# Tuning an antibody Fv against ribosomal protein uS17

The binder covered a stretch of β-strands and adjoining loops on bacterial small ribosomal subunit protein uS17, a surface mixing lysine and arginine with aromatic and small hydrophobic side chains.

Target: MSKIMSDTTNPEATPERNLRKSREGVVVSNKMNKTIVIAIVERIRHQKYEKFITRTKKLYAHDETNSAQIGDRVRVMETRPLSKLKRWRVIEILERAK

Starting Fv: VH: EVQLVESGGGLVQPGGSLRLSCAASGYTLTEQYLHWVRQAPGKGLEWVGMIDPKDGYTRFNPNFKDRFTISADTSKNTAYLQMNSLRAEDTAVYYCATLGIITQALDYWGQGTLVTVSS VL: DIQMTQSPSSLSASVGDRVTITCKSSQSITNSETGIDYLAWYQQKPGKAPKLLIYWVDILQSGVPSRFSGSGSGTDFTLTISSLQPEDFATYYCQQKNDYSMTFGQGTKVEIK

Folding the sequences together gives this model.
């Protein structure tokens, strides 16, 4: 198998300007064609009470193959808006629902 | 399976006190916030307050002033609602319920315990 | 404090009817950090505890039939039952929450005609 070997001709690497944000969450809805809703659970510091709390938010993600099922744990990556609310794309199913 | 069982309701005179218990099973009490909700006969649902059993932090519906307190005993997997200076309008069925982490809504409820405040 | 006002307070309907219940908040309930409206709907039958139907405005709780749906944003929310079934005659409550507190609507009783 041939492989193109890249040589390090420019040692200065540019910052990862296109590092897309990724998130992990649980699928809570898959009713729409090629679109899932996922829940993201975060622990955040509540400024007023100086205590950690749990917040849960939702994201809309594109699922090109309609393969994610409710209860699956998935990883999604930020993408340009695909619709009014859909700014994420499924890149991996981390764990299937039981 | 998650279960919540309230107890300690009964008849009490105005000005009296009563402590309700919410015994949890099927999960560890410190995993989720626990809420108390009441319902006067023929009326709607009214939020009473909540506890984070992990650190004891509580919040209350302002309508109760400082008459009610909420506590938890994690070794017994049980939360409590202490009600003081009871009034006739406190007559209600009292429910405990868990705040679901994913749902951010009250996903498991007990069957309720009736408190009647009457002379 | 945020007040939640439901309408109608009661309604009569026949099996198979489409039922719509509205819930209005006194101010926007959208969480400023998450952008989510934490709005839930509960069903309660006489002598029973409430049962969660819908959370986050429009997400069905596990085991809830697909004839239930929710919509809305900000201050105006709707629960719809697309084809009323005998087991749906109950009282329905909307509920908002912020980080630590919550408020219920007054309830809507759905009765058989």
């Amino acid at each position: 198998m041939s492989k193109i070997m890249s040589d390090t001709t420019n040692p200065e690497a540019t910052p990862e300007r296109n590092l897309r944000k990724s998130r992990e969450g649980v699928v809570v809805s898959n009713k729409m064609n090629k679109t899932i809703v996922i829940a993201i659970v975060e622990r955040i510091r509540h400024q007023k009470y100086e205590k950690f709390i749990t917040r849960t938010k939702k994201l809309y993600a594109h699922d090109e193959t309609n393969s994610a099922q409710i209860g699956d744990r998935v990883r999604v990556m930020e993408t340009r808006p695909l619709s009014k609310l859909k700014r994420w794309r499924v890149i991996e199913i981390l764990e299937r629902a039981k | 399976e998650v279960q919540l069982v309230e107890s300690g309701g009964g008849l009490v005179q105005p000005g009296g006190s009563l402590r309700l218990s919410c015994a949890a099973s099927g999960y560890t009490l410190t995993e989720q916030y626990l809420h108390w909700v009441r319902q006067a006969p023929g009326k709607g649902l009214e939020w009473v307050g909540m506890i984070d059993p992990k650190d004891g932090y509580t919040r209350f519906n302002p309508n109760f002033k400082d008459r009610f307190t909420i506590s938890a005993d994690t070794s017994k997997n049980t939360a409590y609602l202490q009600m003081n200076s009871l009034r006739a309008e406190d007559t209600a069925v009292y429910y405990c319920a868990t705040l679901g982490i994913i749902t951010q809504a009250l996903d498991y409820w007990g069957q309720g315990t009736l408190v009647t405040v009457s002379s | 404090d945020i007040q939640m006002t439901q309408s109608p307070s009661s309604l009569s309907a026949s099996v198979g009817d489409r039922v719509t219940i509205t819930c209005k908040s006194s101010q926007s309930i959208t969480n400023s950090e998450t952008g989510i409206d934490y709005l839930a709907w509960y069903q309660q039958k006489p002598g029973k505890a409430p049962k969660l139907l819908i959370y986050w405005v429009d997400i069905l709780q596990s085991g809830v039939p697909s004839r239930f749906s929710g919509s809305g944003s900000g201050t105006d929310f709707t629960l719809t039952i697309s084809s009323l079934q005998p087991e749906d005659f109950a009282t329905y409550y909307c509920q908002q929450k912020n980080d630590y507190s919550m408020t219920f609507g007054q309830g809507t009783k759905v009765e058989i005609k």

All structures and changes in binding came from computation, not experiment. HC and LC mark the antibody's heavy and light chains, and numbering is sequential along each chain. Each mutant was built on and compared with the template, meaning the best design up to then.

## 1. LC Y100F

LC Y100F improved predicted binding. In CDR-L3, the tyrosine had rested against target H46, Y49 and I53. Phenylalanine kept Y49 and I53 and traded H46 for K51, perhaps because a ring without a hydroxyl sat more easily beside the lysine's hydrocarbon stem. This mutant became the template.

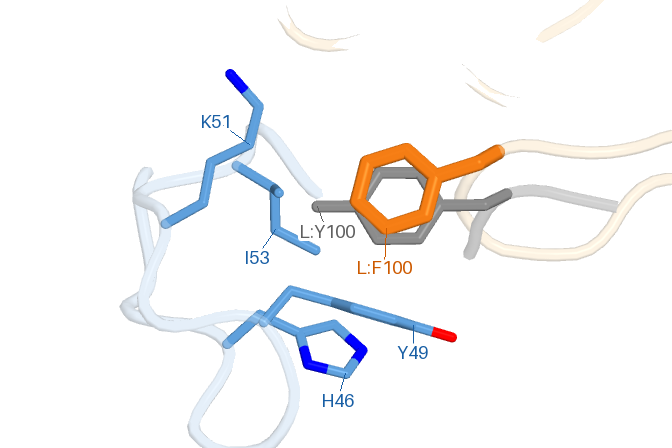
LC Y100F beside H46, Y49, K51 and I53, with the old side chain gray, the new one orange and target residues blue. Dashes in these pictures mark polar contacts in a single prediction; only those that persist from model to model count as bonds in the text.

## 2. HC D55W

HC D55W was predicted to diminish binding sharply. The CDR-H2 aspartate had formed a salt bridge with target K51, whereas tryptophan found no stable contact. HC D52 lost its own bridge to K51 too, so the bulky ring probably disrupted the whole acidic site. The template stayed.

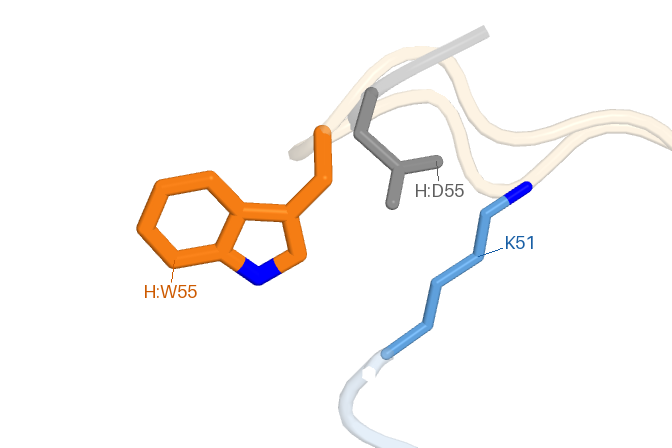
HC D55W with target K51.

## 3. HC Q32K + HC Y57F + LC I36V

Predicted binding improved with HC Q32K + HC Y57F + LC I36V. HC 32 made no lasting target contact as either residue. HC F57 added target Y49 to the tyrosine's K51 contact, while the shorter LC V36 kept K57 and released K58. LC F100 also reached target H46. No mutation could be credited alone, and all three were carried forward.

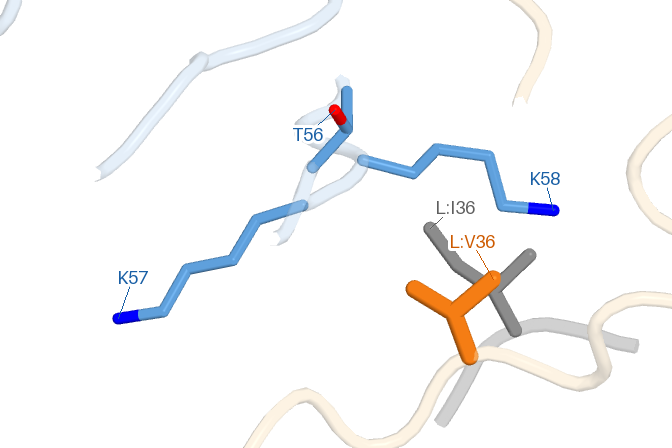
LC I36V with target T56, K57 and K58.

## 4. HC D55E + LC D58T + LC D99S

HC D55E + LC D58T + LC D99S was predicted to be harmful and was dropped. HC E55 preserved the bridge to target K51, and LC T58 lost only marginal contacts with K31 and K58. LC D99, however, had hydrogen-bonded to target H46, touched I53 and paired with R55, while serine merely grazed H46 and Y49. That made LC D99S the likeliest cause.

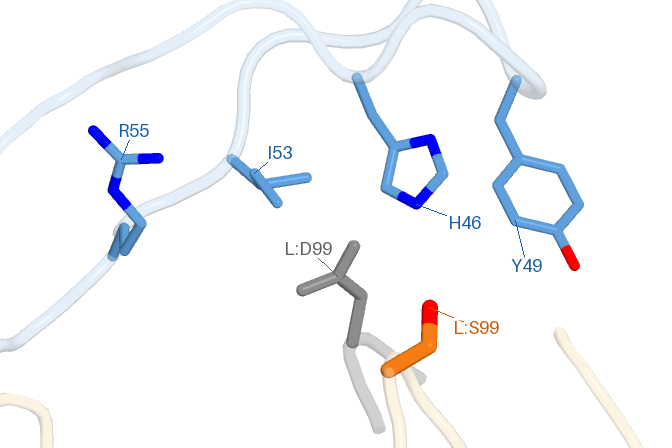
LC D99S with target H46, Y49, I53 and R55.

## 5. LC E33D + LC W56L

LC E33D + LC W56L was predicted to boost binding. The shorter CDR-L1 acid retained its salt bridge to target R55. In CDR-L2, tryptophan had covered target A39, T56 and K58; the leucine instead made a backbone hydrogen bond to K58. HC I102 exchanged its A39 contact for a backbone hydrogen bond to target T56, and LC I59 reached K58. Less bulk may have let the loops settle against the strand. The pair entered the template.

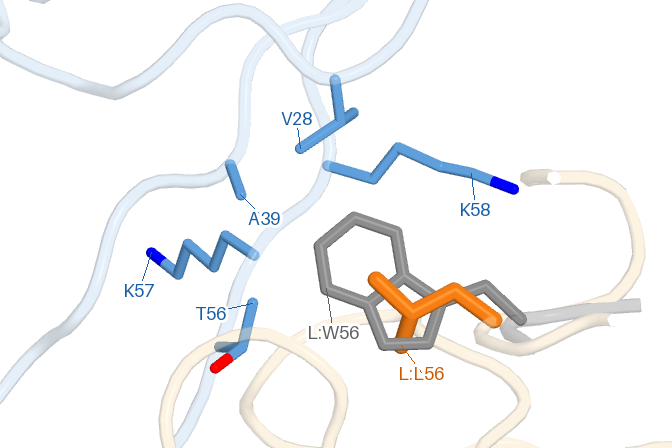
LC W56L with target V28, A39, T56, K57 and K58.

## 6. LC F100Y

The reversion LC F100Y reduced predicted binding. Tyrosine still met target H46, Y49 and I53 but lost K51, supporting the first mutant's lesson in a new background. Phenylalanine stayed.

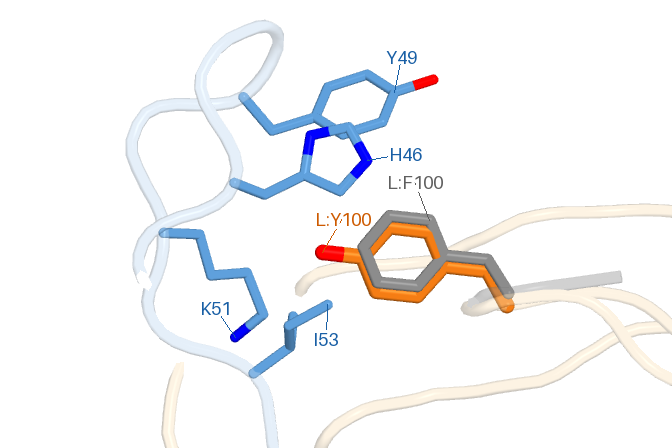
LC F100Y with target H46, Y49, K51 and I53.

## 7. LC V36I + LC L56W

Restoring the larger residues with LC V36I + LC L56W was predicted to diminish binding. Isoleucine regained target K58, and tryptophan again covered A39, T56 and K58. However, the backbone hydrogen bonds from LC 56 to target K58 and from HC I102 to T56 disappeared, as did the salt bridge from LC D58 to K58. The added packing apparently did not repay those losses, and the template stood.

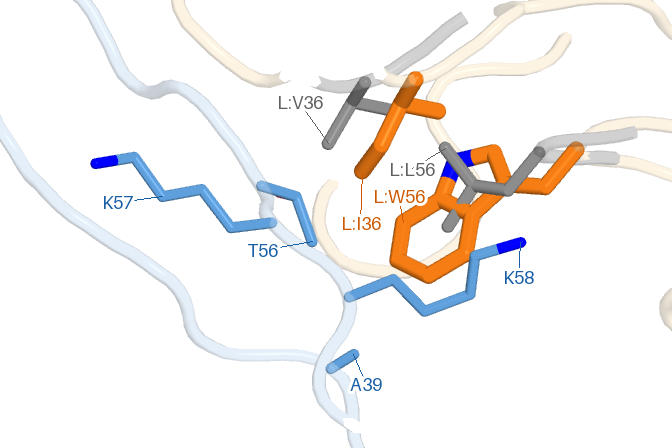
LC L56W and LC V36I with target A39, T56, K57 and K58.

## 8. HC I101W + LC V36F

HC I101W + LC V36F was predicted to be harmful. In CDR-H3, tryptophan kept the backbone hydrogen bond to target T56 but left V41 for T54. LC F36 touched target K58 as well as K57. Either the lost hydrophobic contact or crowding could have been responsible, and neither mutation was kept.

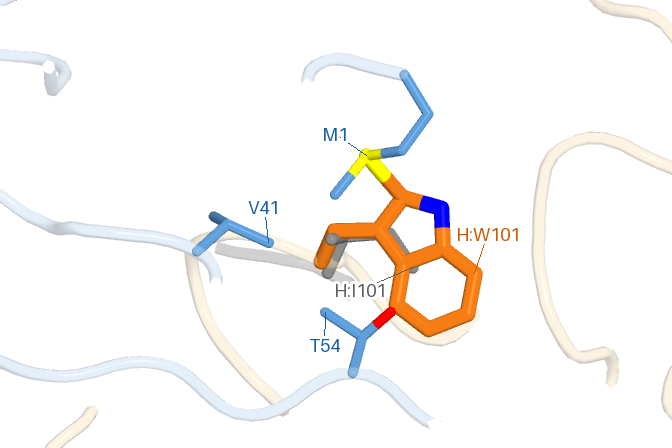
HC I101W with target M1, V41 and T54.

## 9. LC I59L

LC I59L left predicted binding essentially unchanged. Leucine maintained the contacts with target V28 and K58 but lost V37, suggesting some tolerance for shape at this hydrophobic patch. The template retained isoleucine.

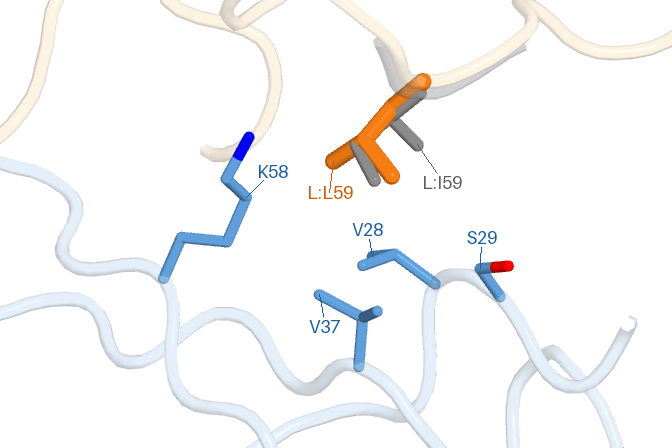
LC I59L with target V28, S29, V37 and K58.

## 10. HC D52N + HC F57V + LC F100N

Predicted binding was greatly reduced by HC D52N + HC F57V + LC F100N. Neutral HC N52 lost the salt bridge to target K51, HC V57 left Y49 and only brushed K51, and LC N100 held none of the ring's contacts. The links from HC D55 to K51 and HC R59 to Y49 also went. With both charge pairing and aromatic cover stripped from this site, the mutant was discarded.

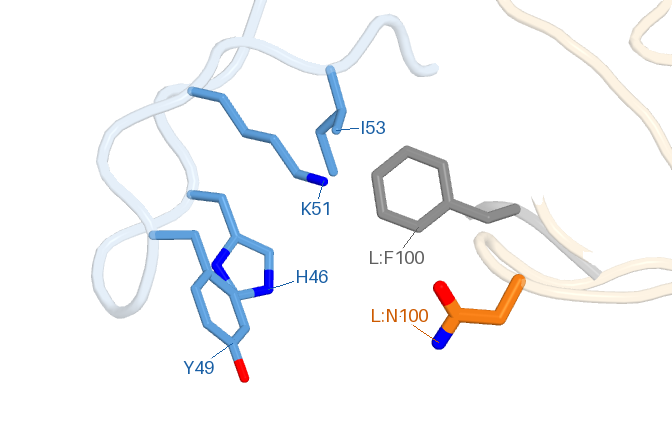
LC F100N with target H46, Y49, K51 and I53.

## 11. LC L60W

LC L60W was predicted to be harmless, but no improvement. Tryptophan lay against target K31, which leucine had only skimmed. Contact with this peripheral lysine seemed to be worth little, and leucine remained.

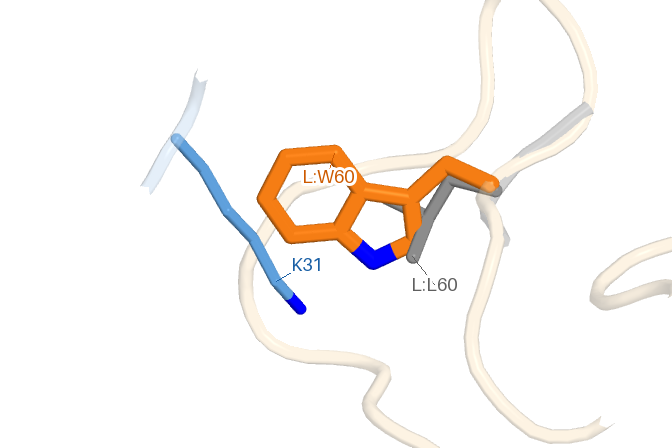
LC L60W with target K31.

## 12. HC D52S + HC F57L

HC D52S + HC F57L reduced predicted binding and was rejected. Serine lost the bridge to target K51, while leucine gave up Y49 and scarcely reached K51. LC F100 also lost K51, and HC K54 came near target R43, a potentially repulsive pairing. Leucine may have been a poor substitute for a ring, though its effect could not be separated from the missing acid.

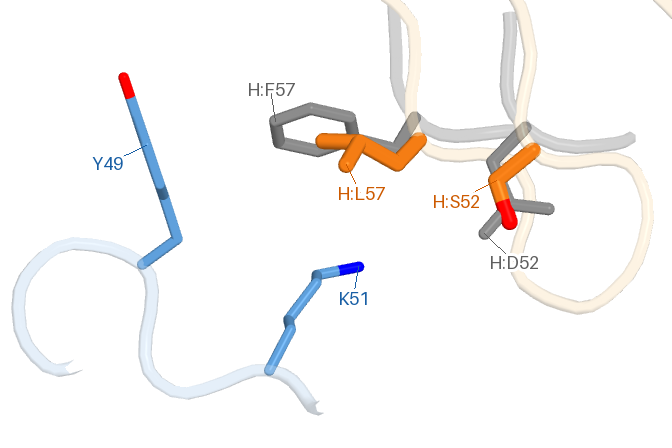
HC F57L and HC D52S with target Y49 and K51.

## 13. HC Y33I + HC D55Y + LC V36I

HC Y33I + HC D55Y + LC V36I was predicted to diminish binding. HC I33 lost the tyrosine's faint contacts with target K51, F52 and I53. HC Y55 leaned against K51 without pairing with its charge, and LC I36 touched K57 just as valine had. LC D99 also lost target H46, and LC F100 lost K51. The missing salt bridge was a plausible contributor, and the template stayed.

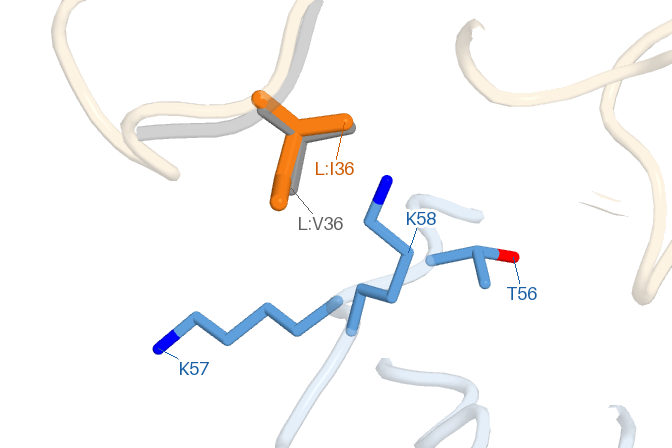
LC V36I with target T56, K57 and K58.

## 14. HC F57V + LC V36D + LC F100K

HC F57V + LC V36D + LC F100K was predicted to be very harmful. HC V57 lost target Y49 and most of its hold on K51. LC K100 made no stable contact, possibly because a positive charge was unwelcome near K51. LC D36 moved from target K57 to K58 and hydrogen-bonded to its backbone, evidently too little to offset the other changes. None was adopted.

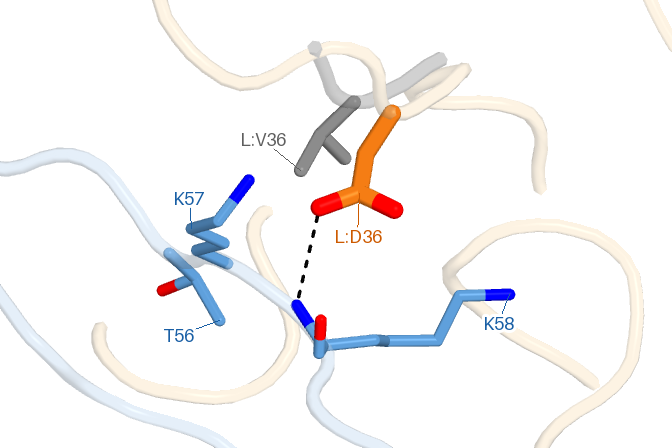
LC V36D with target T56, K57 and K58.

## 15. HC R59G + LC L60I

Predicted binding was about unchanged with HC R59G + LC L60I. Glycine removed the arginine's hydrogen bond and packing with target Y49, and isoleucine lost a glancing contact with K31. Both interactions thus looked dispensable, although the template was kept.

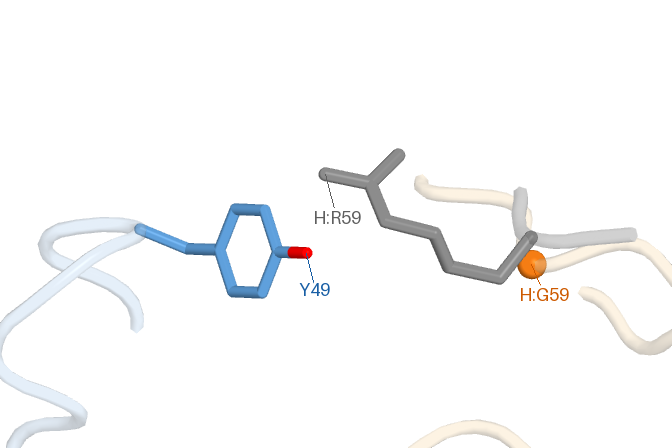
HC R59G with target Y49.

## 16. HC F57D + LC D33Y + LC F100L

HC F57D + LC D33Y + LC F100L greatly reduced predicted binding. HC D57 gained a salt bridge to target K51 but left Y49. LC Y33 replaced the bridge to target R55 with simple packing, and LC L100 kept only Y49. Another acid beside K51 apparently could not make up for losing both rings and the R55 pairing. The mutant was not retained.

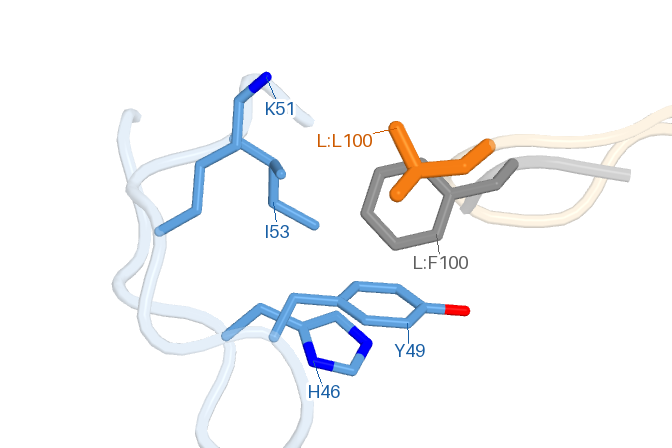
LC F100L with target H46, Y49, K51 and I53.

## What uS17 wants from a binder

The best design was mutant 5, carrying HC Q32K + HC Y57F + LC E33D + LC I36V + LC W56L + LC Y100F. Its predicted binding was much improved over the start, and its interface was modelled with confidence.

Final Fv: VH: EVQLVESGGGLVQPGGSLRLSCAASGYTLTEKYLHWVRQAPGKGLEWVGMIDPKDGFTRFNPNFKDRFTISADTSKNTAYLQMNSLRAEDTAVYYCATLGIITQALDYWGQGTLVTVSS VL: DIQMTQSPSSLSASVGDRVTITCKSSQSITNSDTGVDYLAWYQQKPGKAPKLLIYLVDILQSGVPSRFSGSGSGTDFTLTISSLQPEDFATYYCQQKNDFSMTFGQGTKVEIK

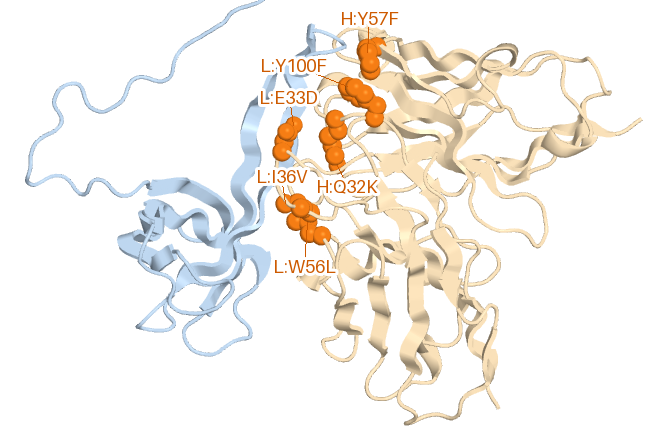
The final complex, with the target pale blue, the binder pale orange and side chains that differ from the start as orange spheres.

The predictions favored acids facing the target's basic residues: HC D52 and D55 at K51, LC D33 and D99 at R55, and LC D58 at K58. They also favored phenylalanines at LC 100 and HC 57 around target Y49 and K51, although only LC 100 was tested alone.

Along target T56 to K58, the preference was for modest aliphatic residues at LC 36, LC 56 and HC 101, which seemed to leave room for backbone hydrogen bonds. Either isoleucine or leucine suited LC 59 over target V28, while LC 60 and HC 59 appeared to matter little.

The changes to avoid, on these predictions, were removing the acids around target K51 and R55, replacing the two phenylalanines with smaller or polar residues, and adding bulk along that strand.